Interviewer: The target is a DUF427 domain-containing protein from Actinomycetes.

Its sequence is: MKATVDGHVLAEAPDEETIVIEGNVYFPPSAVKHGLLSESDTEYVCPWKGHSQYFDATISGKRVSDVAWSYPDLLADAIEIVGQDFSGYIAFSPRVDVGRG

The starting minibinder is: QSAFSAFLRYLREHGEGLNPAQALMRFVRREGKLKNVSKRDLEVFVHLFWSWNPDERAREEFARELLEATDDEEARNYLEEVIERYFEEGPPP

Designer: Every structure and outcome here is a computer prediction, with nothing measured in a lab.

Interviewer: Does Leu11Tyr in the binder damage binding?

Designer: It doesn't; predicted binding is stable. Leu11 rests against the target's Ile81, while tyrosine finds no steady partner. The binder's Pro20 also loses Ile81, and its Pro93 stops packing against target Tyr44. These contacts seem dispensable here. The starting design remains the incumbent, the best so far, on which the next mutant is built.

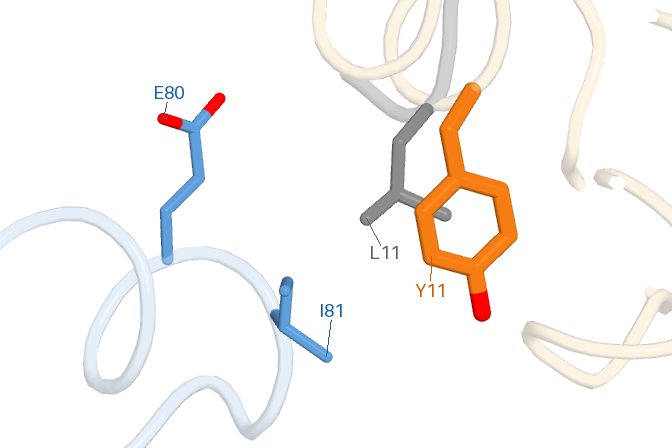
Leu11Tyr near target Glu80 and Ile81, with the old side chain gray, the new one orange and target residues blue. These views use one predicted model apiece and draw its polar contacts as dashes; a bond that most other predictions lack is treated as absent in the text.

Interviewer: Is the His47Leu mutant likely to gain or lose affinity?

Designer: Likely to lose it. His47 lies against the target's Pro47 and Trp48 and hydrogen-bonds to that tryptophan. A leucine side chain cannot make such a bond, which may explain the loss, though the mutant's placement is too uncertain to describe.

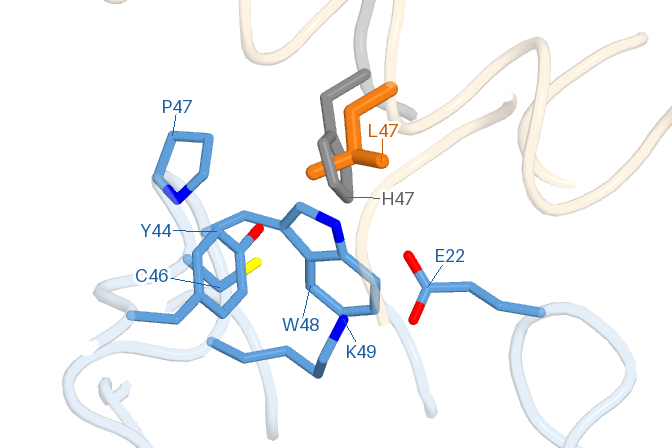
His47Leu among target Glu22, Tyr44, Pro47 and Trp48.

Interviewer: What's the likely effect of Ser51Gly?

Designer: Likely a large gain in binding. Ser51, in helix 3, touches and hydrogen-bonds to the target's Glu22. Glycine only grazes Glu22 and neighbouring Gly23, but the binder's Trp52 now reaches Glu22. Glycine usually costs a helix stability, so I infer that room for a close approach outweighs both that cost and the hydrogen bond. This mutant becomes the incumbent.

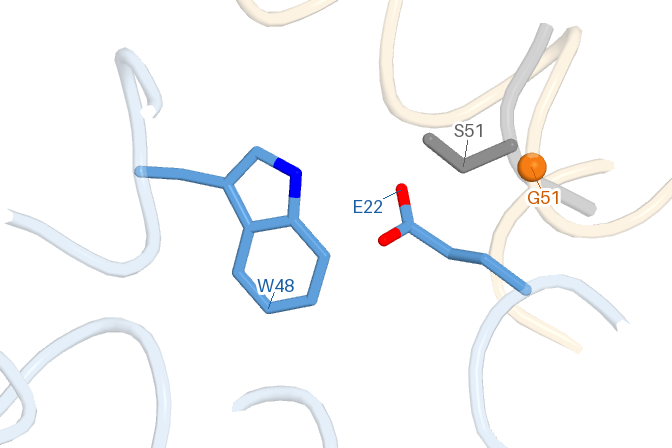
Ser51Gly beside target Glu22 and Trp48.

Interviewer: Is the binder improved by Arg40Phe?

Designer: It appears not; predicted binding worsens. Arg40, in helix 3, hydrogen-bonds to the backbone of target Pro47. Phenylalanine leans on that proline but has no hydrogen-bond donor, and the binder's Trp52 loses target Ile21 and Trp48. Nonpolar contact seems a poor replacement for the polar link.

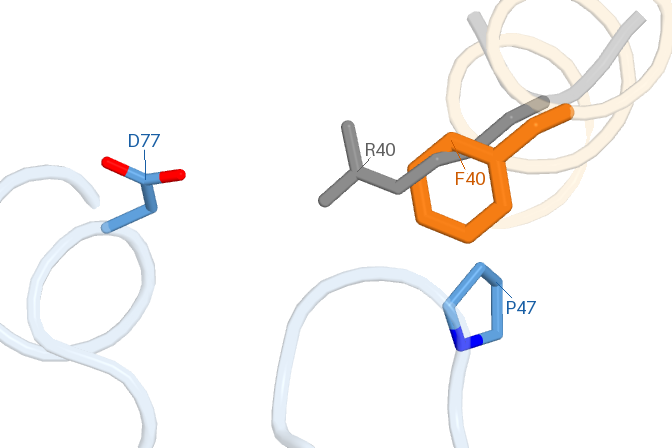
Arg40Phe with target Pro47 and Asp77.

Interviewer: Does Glu84Arg make the binder stickier?

Designer: No, it is predicted to be about equally sticky. Neither side chain at this helix 5 position keeps any hold on the target, which probably explains why reversing the charge matters so little. Glu84 stays.

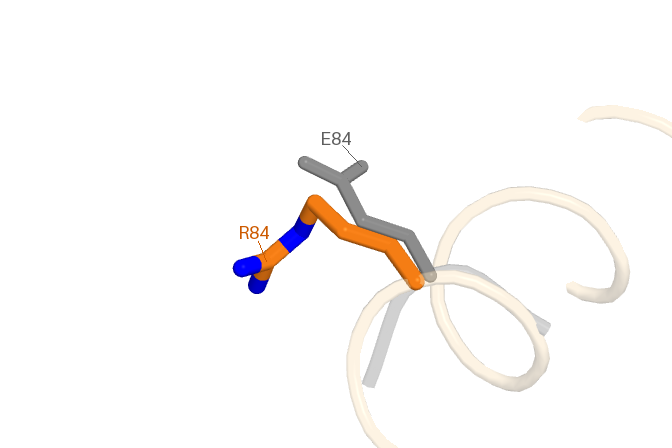
Glu84Arg, with no target residue close enough to draw.

Interviewer: Can the Gly51Asn mutant out-bind the incumbent?

Designer: No, it is predicted to fall far short. Asparagine touches target Glu22 and Trp48 and makes backbone hydrogen bonds with Glu22. However, the binder's His47 loses its bond to Glu22, and its Trp52 loses target Ile21 and Trp48. Filling this space apparently unsettles the neighbours.

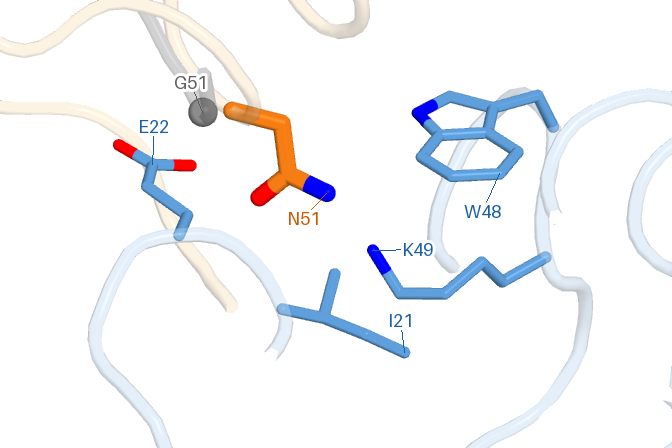
Gly51Asn among target Ile21, Glu22, Trp48 and Lys49.

Interviewer: Does Gly51Asp damage binding?

Designer: It does; predicted binding suffers badly. Where glycine hardly meets the target, aspartate touches and hydrogen-bonds to its Trp48 and forms a salt bridge with its Lys49. The binder's Pro93 gains a backbone bond to Lys49 too. But binder His47 loses its bonds to target Glu22 and Trp48, and binder Val44 loses Trp48. The new contacts seem worth less than those they displace.

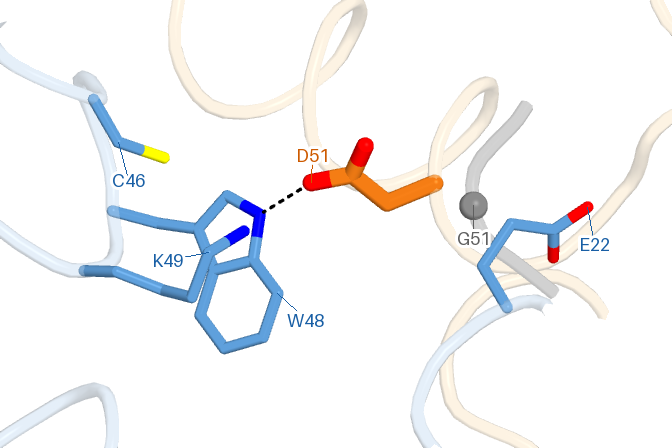
Gly51Asp among target Glu22, Cys46, Trp48 and Lys49.

Interviewer: Should Arg12Phe gain or lose affinity?

Designer: It is expected to lose affinity. Arg12, in helix 1, lies along the target's Glu80 and forms a salt bridge with it. Phenylalanine offers that carboxylate no opposite charge and makes no lasting contact, so the missing pair is the probable cause.

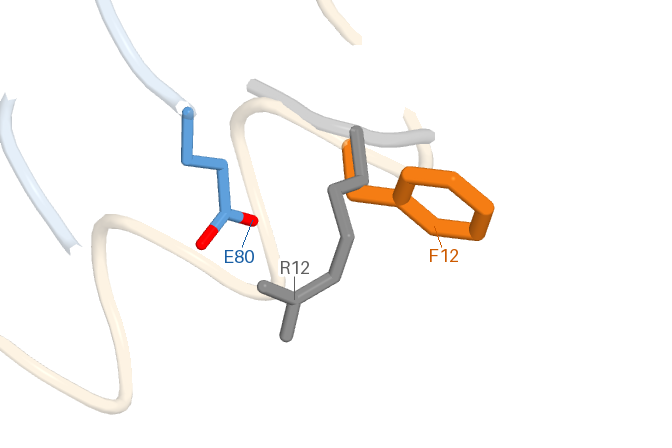
Arg12Phe near target Glu80.

Interviewer: What's the likely effect of Pro92Gly?

Designer: Likely a gain in binding. Pro92, in the binder's tail, sits against target Tyr44, which glycine only brushes. Meanwhile, the binder's Pro93 gains a backbone hydrogen bond to target Lys49. A more flexible tail may let that end residue settle better. The incumbent now carries Ser51Gly+Pro92Gly.

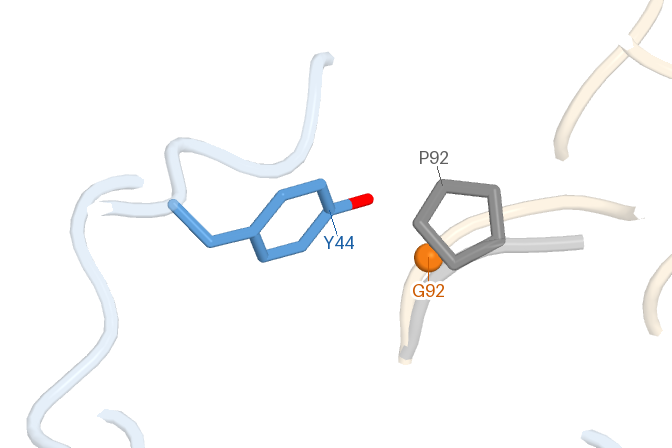
Pro92Gly beside target Tyr44.

Interviewer: Is the binder improved by Leu48Phe?

Designer: It appears not; computed binding worsens greatly. At this helix 3 position, both leucine and phenylalanine press against target Trp48 and Ile81, so the contacts don't explain the drop. The larger, rigid ring may fit poorly between them.

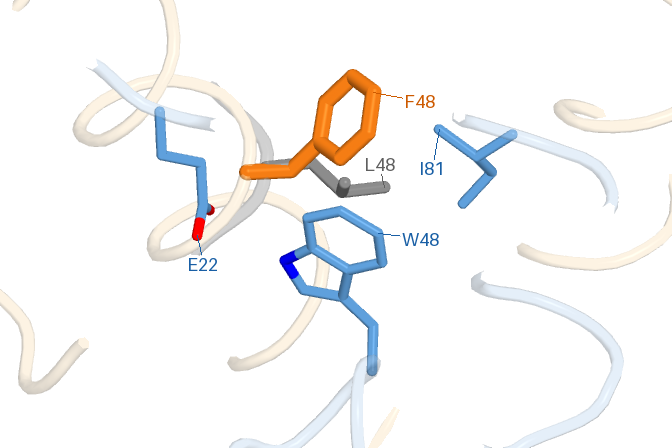
Leu48Phe with target Glu22, Trp48 and Ile81.

Interviewer: Does Pro20Trp make it stickier?

Designer: No, less sticky, by prediction. Pro20, in helix 2, skims target Ile81. Tryptophan makes fuller contact there, and the binder's Arg40 gains a salt bridge with target Asp77. Yet binder Leu8 loses Asp77 and binder Trp52 loses target Ile21, suggesting that the added bulk shifts packing elsewhere.

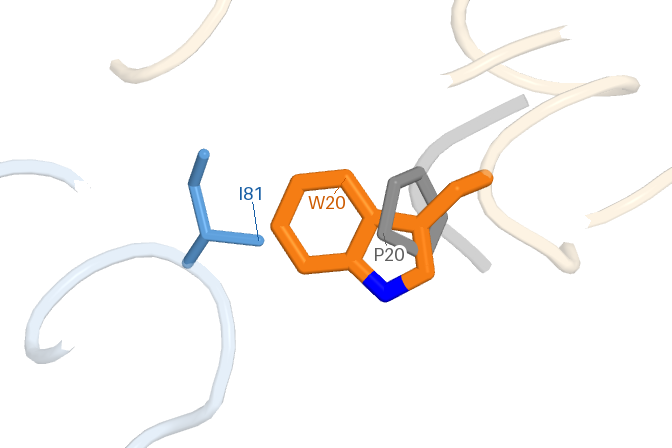
Pro20Trp beside target Ile81.

Interviewer: Can Gly51Gln out-bind the incumbent?

Designer: No, its modelled binding falls far short. Unlike glycine, glutamine nestles against target Glu22 and Trp48, with a backbone bond to Glu22 and a hydrogen bond to target Lys49. The binder's Gly92 also gains a backbone bond to target Tyr44. But Glu22 loses its bond with binder His47 and its packing with binder Trp52, again suggesting crowding.

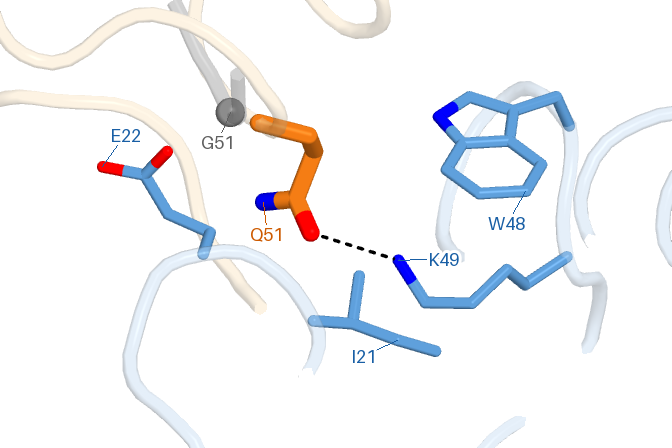
Gly51Gln among target Ile21, Glu22, Trp48 and Lys49.

Interviewer: Does Trp52Phe damage binding?

Designer: It doesn't; predicted binding holds. Trp52, in helix 3, spans the target's Ile21, Glu22 and Trp48. Phenylalanine gives up Ile21 and keeps the others, so a smaller aromatic ring seems sufficient. The incumbent keeps tryptophan.

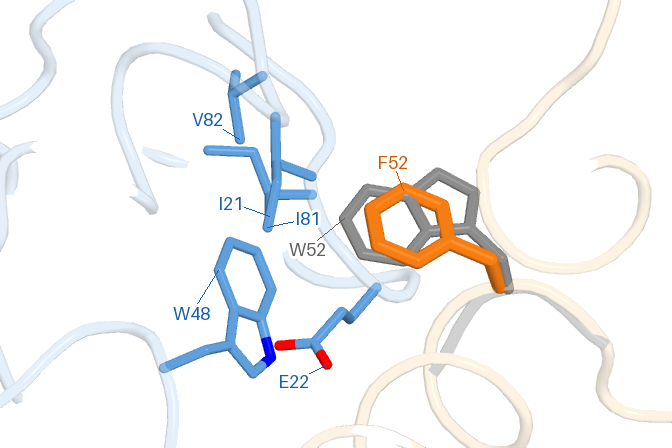
Trp52Phe with target Ile21, Glu22, Trp48, Ile81 and Val82.

Interviewer: Is Pro93Met likely to gain or lose affinity?

Designer: Likely to lose it. Pro93 nests among the target's Tyr44, Tyr54 and Trp69, with backbone hydrogen bonds to target Tyr44, Lys49 and Tyr71. Methionine retains Trp69 and the bonds to Lys49 and Tyr71, but loses Tyr44 and Tyr54. Proline's compact ring probably suits these aromatic faces better than a flexible chain does.

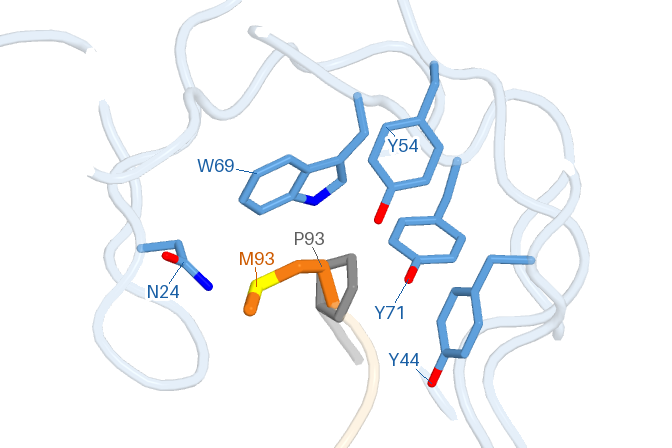
Pro93Met among target Tyr44, Tyr54, Trp69 and Tyr71.

Interviewer: What's the likely effect of Phe4Leu?

Designer: Likely a gain in binding. Phe4, in helix 1, lies against target Asp77 and Ile81, while leucine merely grazes Asp77. The contacts don't account for the gain, although a smaller side chain might let the helices sit together more easily. The substitution joins the incumbent.

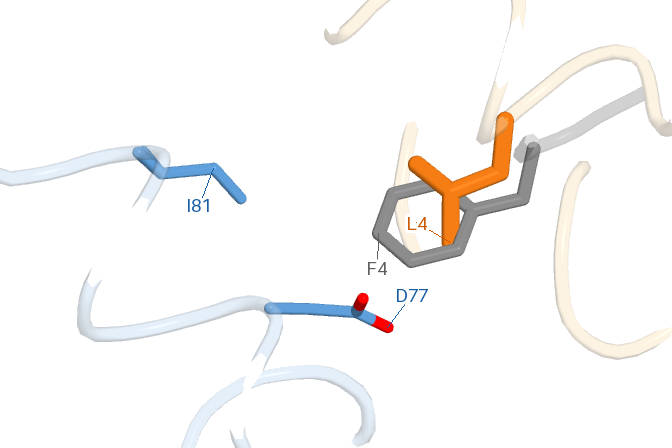
Phe4Leu near target Asp77 and Ile81.

Interviewer: With Leu4 in place, is the binder improved by Trp52Phe?

Designer: It appears not; predicted binding hardly changes. Here tryptophan touches target Ile21 and Glu22, and phenylalanine touches target Glu22 and Trp48. The binder's Leu11 also picks up target Ile81, and its Pro93 gains a backbone bond to target Tyr44, without net benefit. Trp52 stays.

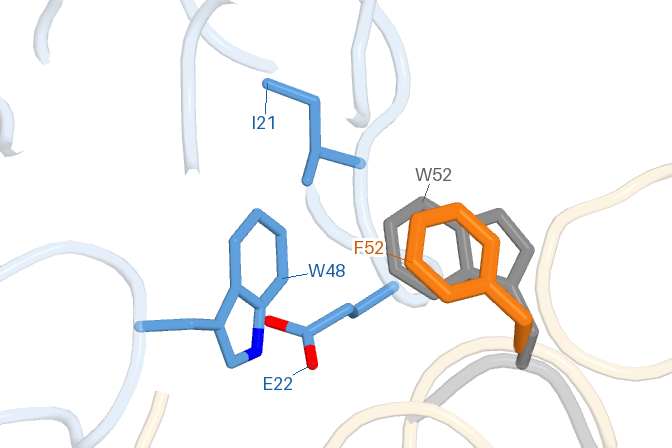
Trp52Phe beside target Ile21, Glu22 and Trp48.

Interviewer: Does Gly51Lys make it stickier?

Designer: No, it is predicted to be far less sticky. Lysine meets target Glu22 more fully than glycine does, but forms no salt bridge, and the binder's His47 loses its hydrogen bonds to target Glu22, Tyr44 and Trp48. Neutral, negative and positive side chains all trail glycine here, which points to space as the constraint.

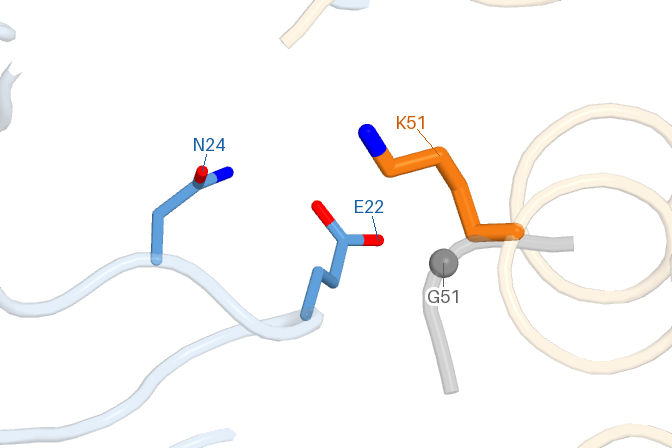
Gly51Lys near target Glu22 and Asn24.

Interviewer: Can Leu11Phe out-bind the incumbent?

Designer: No, the prediction is a tie. Leu11, in helix 1, now only just reaches target Ile81, and phenylalanine sits firmly against it. Since tyrosine loses that contact with equally little effect, it seems to matter little. Leu11 stays.

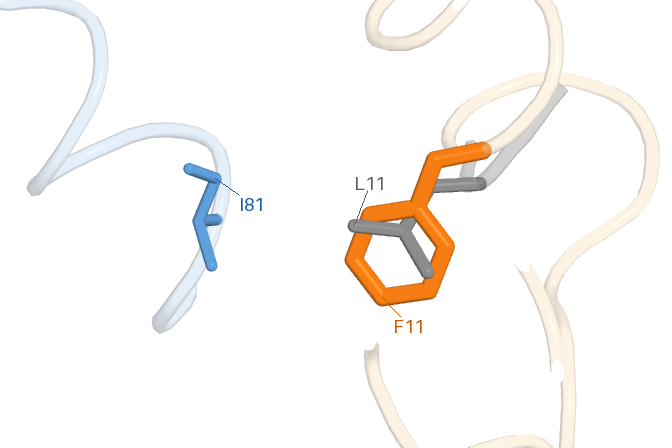
Leu11Phe beside target Ile81.

Interviewer: Does Leu48Ile damage binding?

Designer: It doesn't; computed binding is stable. Isoleucine keeps leucine's contacts with target Trp48 and Ile81, and the binder's Pro20 closes onto Ile81. Set beside the phenylalanine result, this suggests the site tolerates different branching better than extra bulk. The incumbent keeps Leu48.

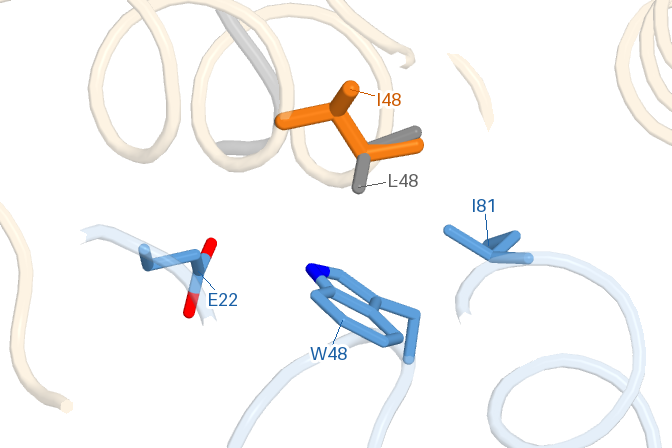
Leu48Ile with target Glu22, Trp48 and Ile81.

Interviewer: Which design comes out best overall?

Designer: Phe4Leu+Ser51Gly+Pro92Gly, which is predicted to bind far better than the start and has a confidently modelled interface.

Its sequence is: QSALSAFLRYLREHGEGLNPAQALMRFVRREGKLKNVSKRDLEVFVHLFWGWNPDERAREEFARELLEATDDEEARNYLEEVIERYFEEGPGP

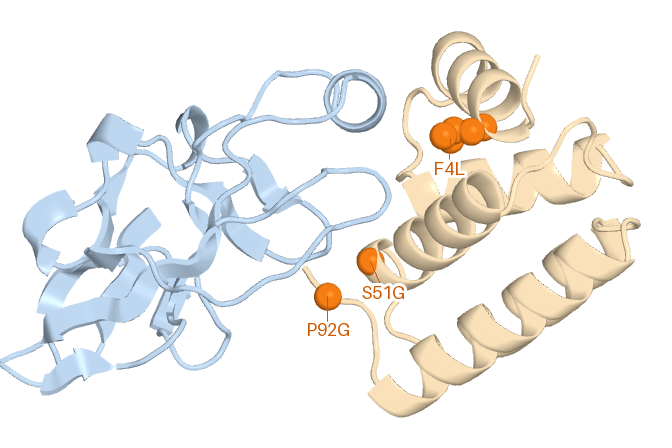
The whole final complex, target pale blue and binder pale orange, with Phe4Leu+Ser51Gly+Pro92Gly as orange spheres.

Interviewer: What does this target want from a binder?

Designer: The predictions favor helix 3 lying close against the target loops that carry Glu22, Pro47 and Trp48. On the binder, that means glycine at 51 and histidine at 47, which hydrogen-bonds to target Glu22, Tyr44 and Trp48. Position 48 suits leucine or isoleucine, and 52 takes tryptophan or phenylalanine.

Around that core, they favor the binder's Arg12 for target Glu80, and its Arg40 for target Asp77 and the Pro47 backbone. The tail does best with glycine at 92 and proline at 93, tucked against the target's aromatic rings. Leucine is preferred to phenylalanine at 4, while 11 and 84 tolerate the substitutions tried.

They argue against a side chain at 51, bulky rings at 48 or 20, and nonpolar replacements for His47 or those arginines. Added contacts can come at their neighbours' expense, and every substitution that improves predicted binding here makes a side chain smaller.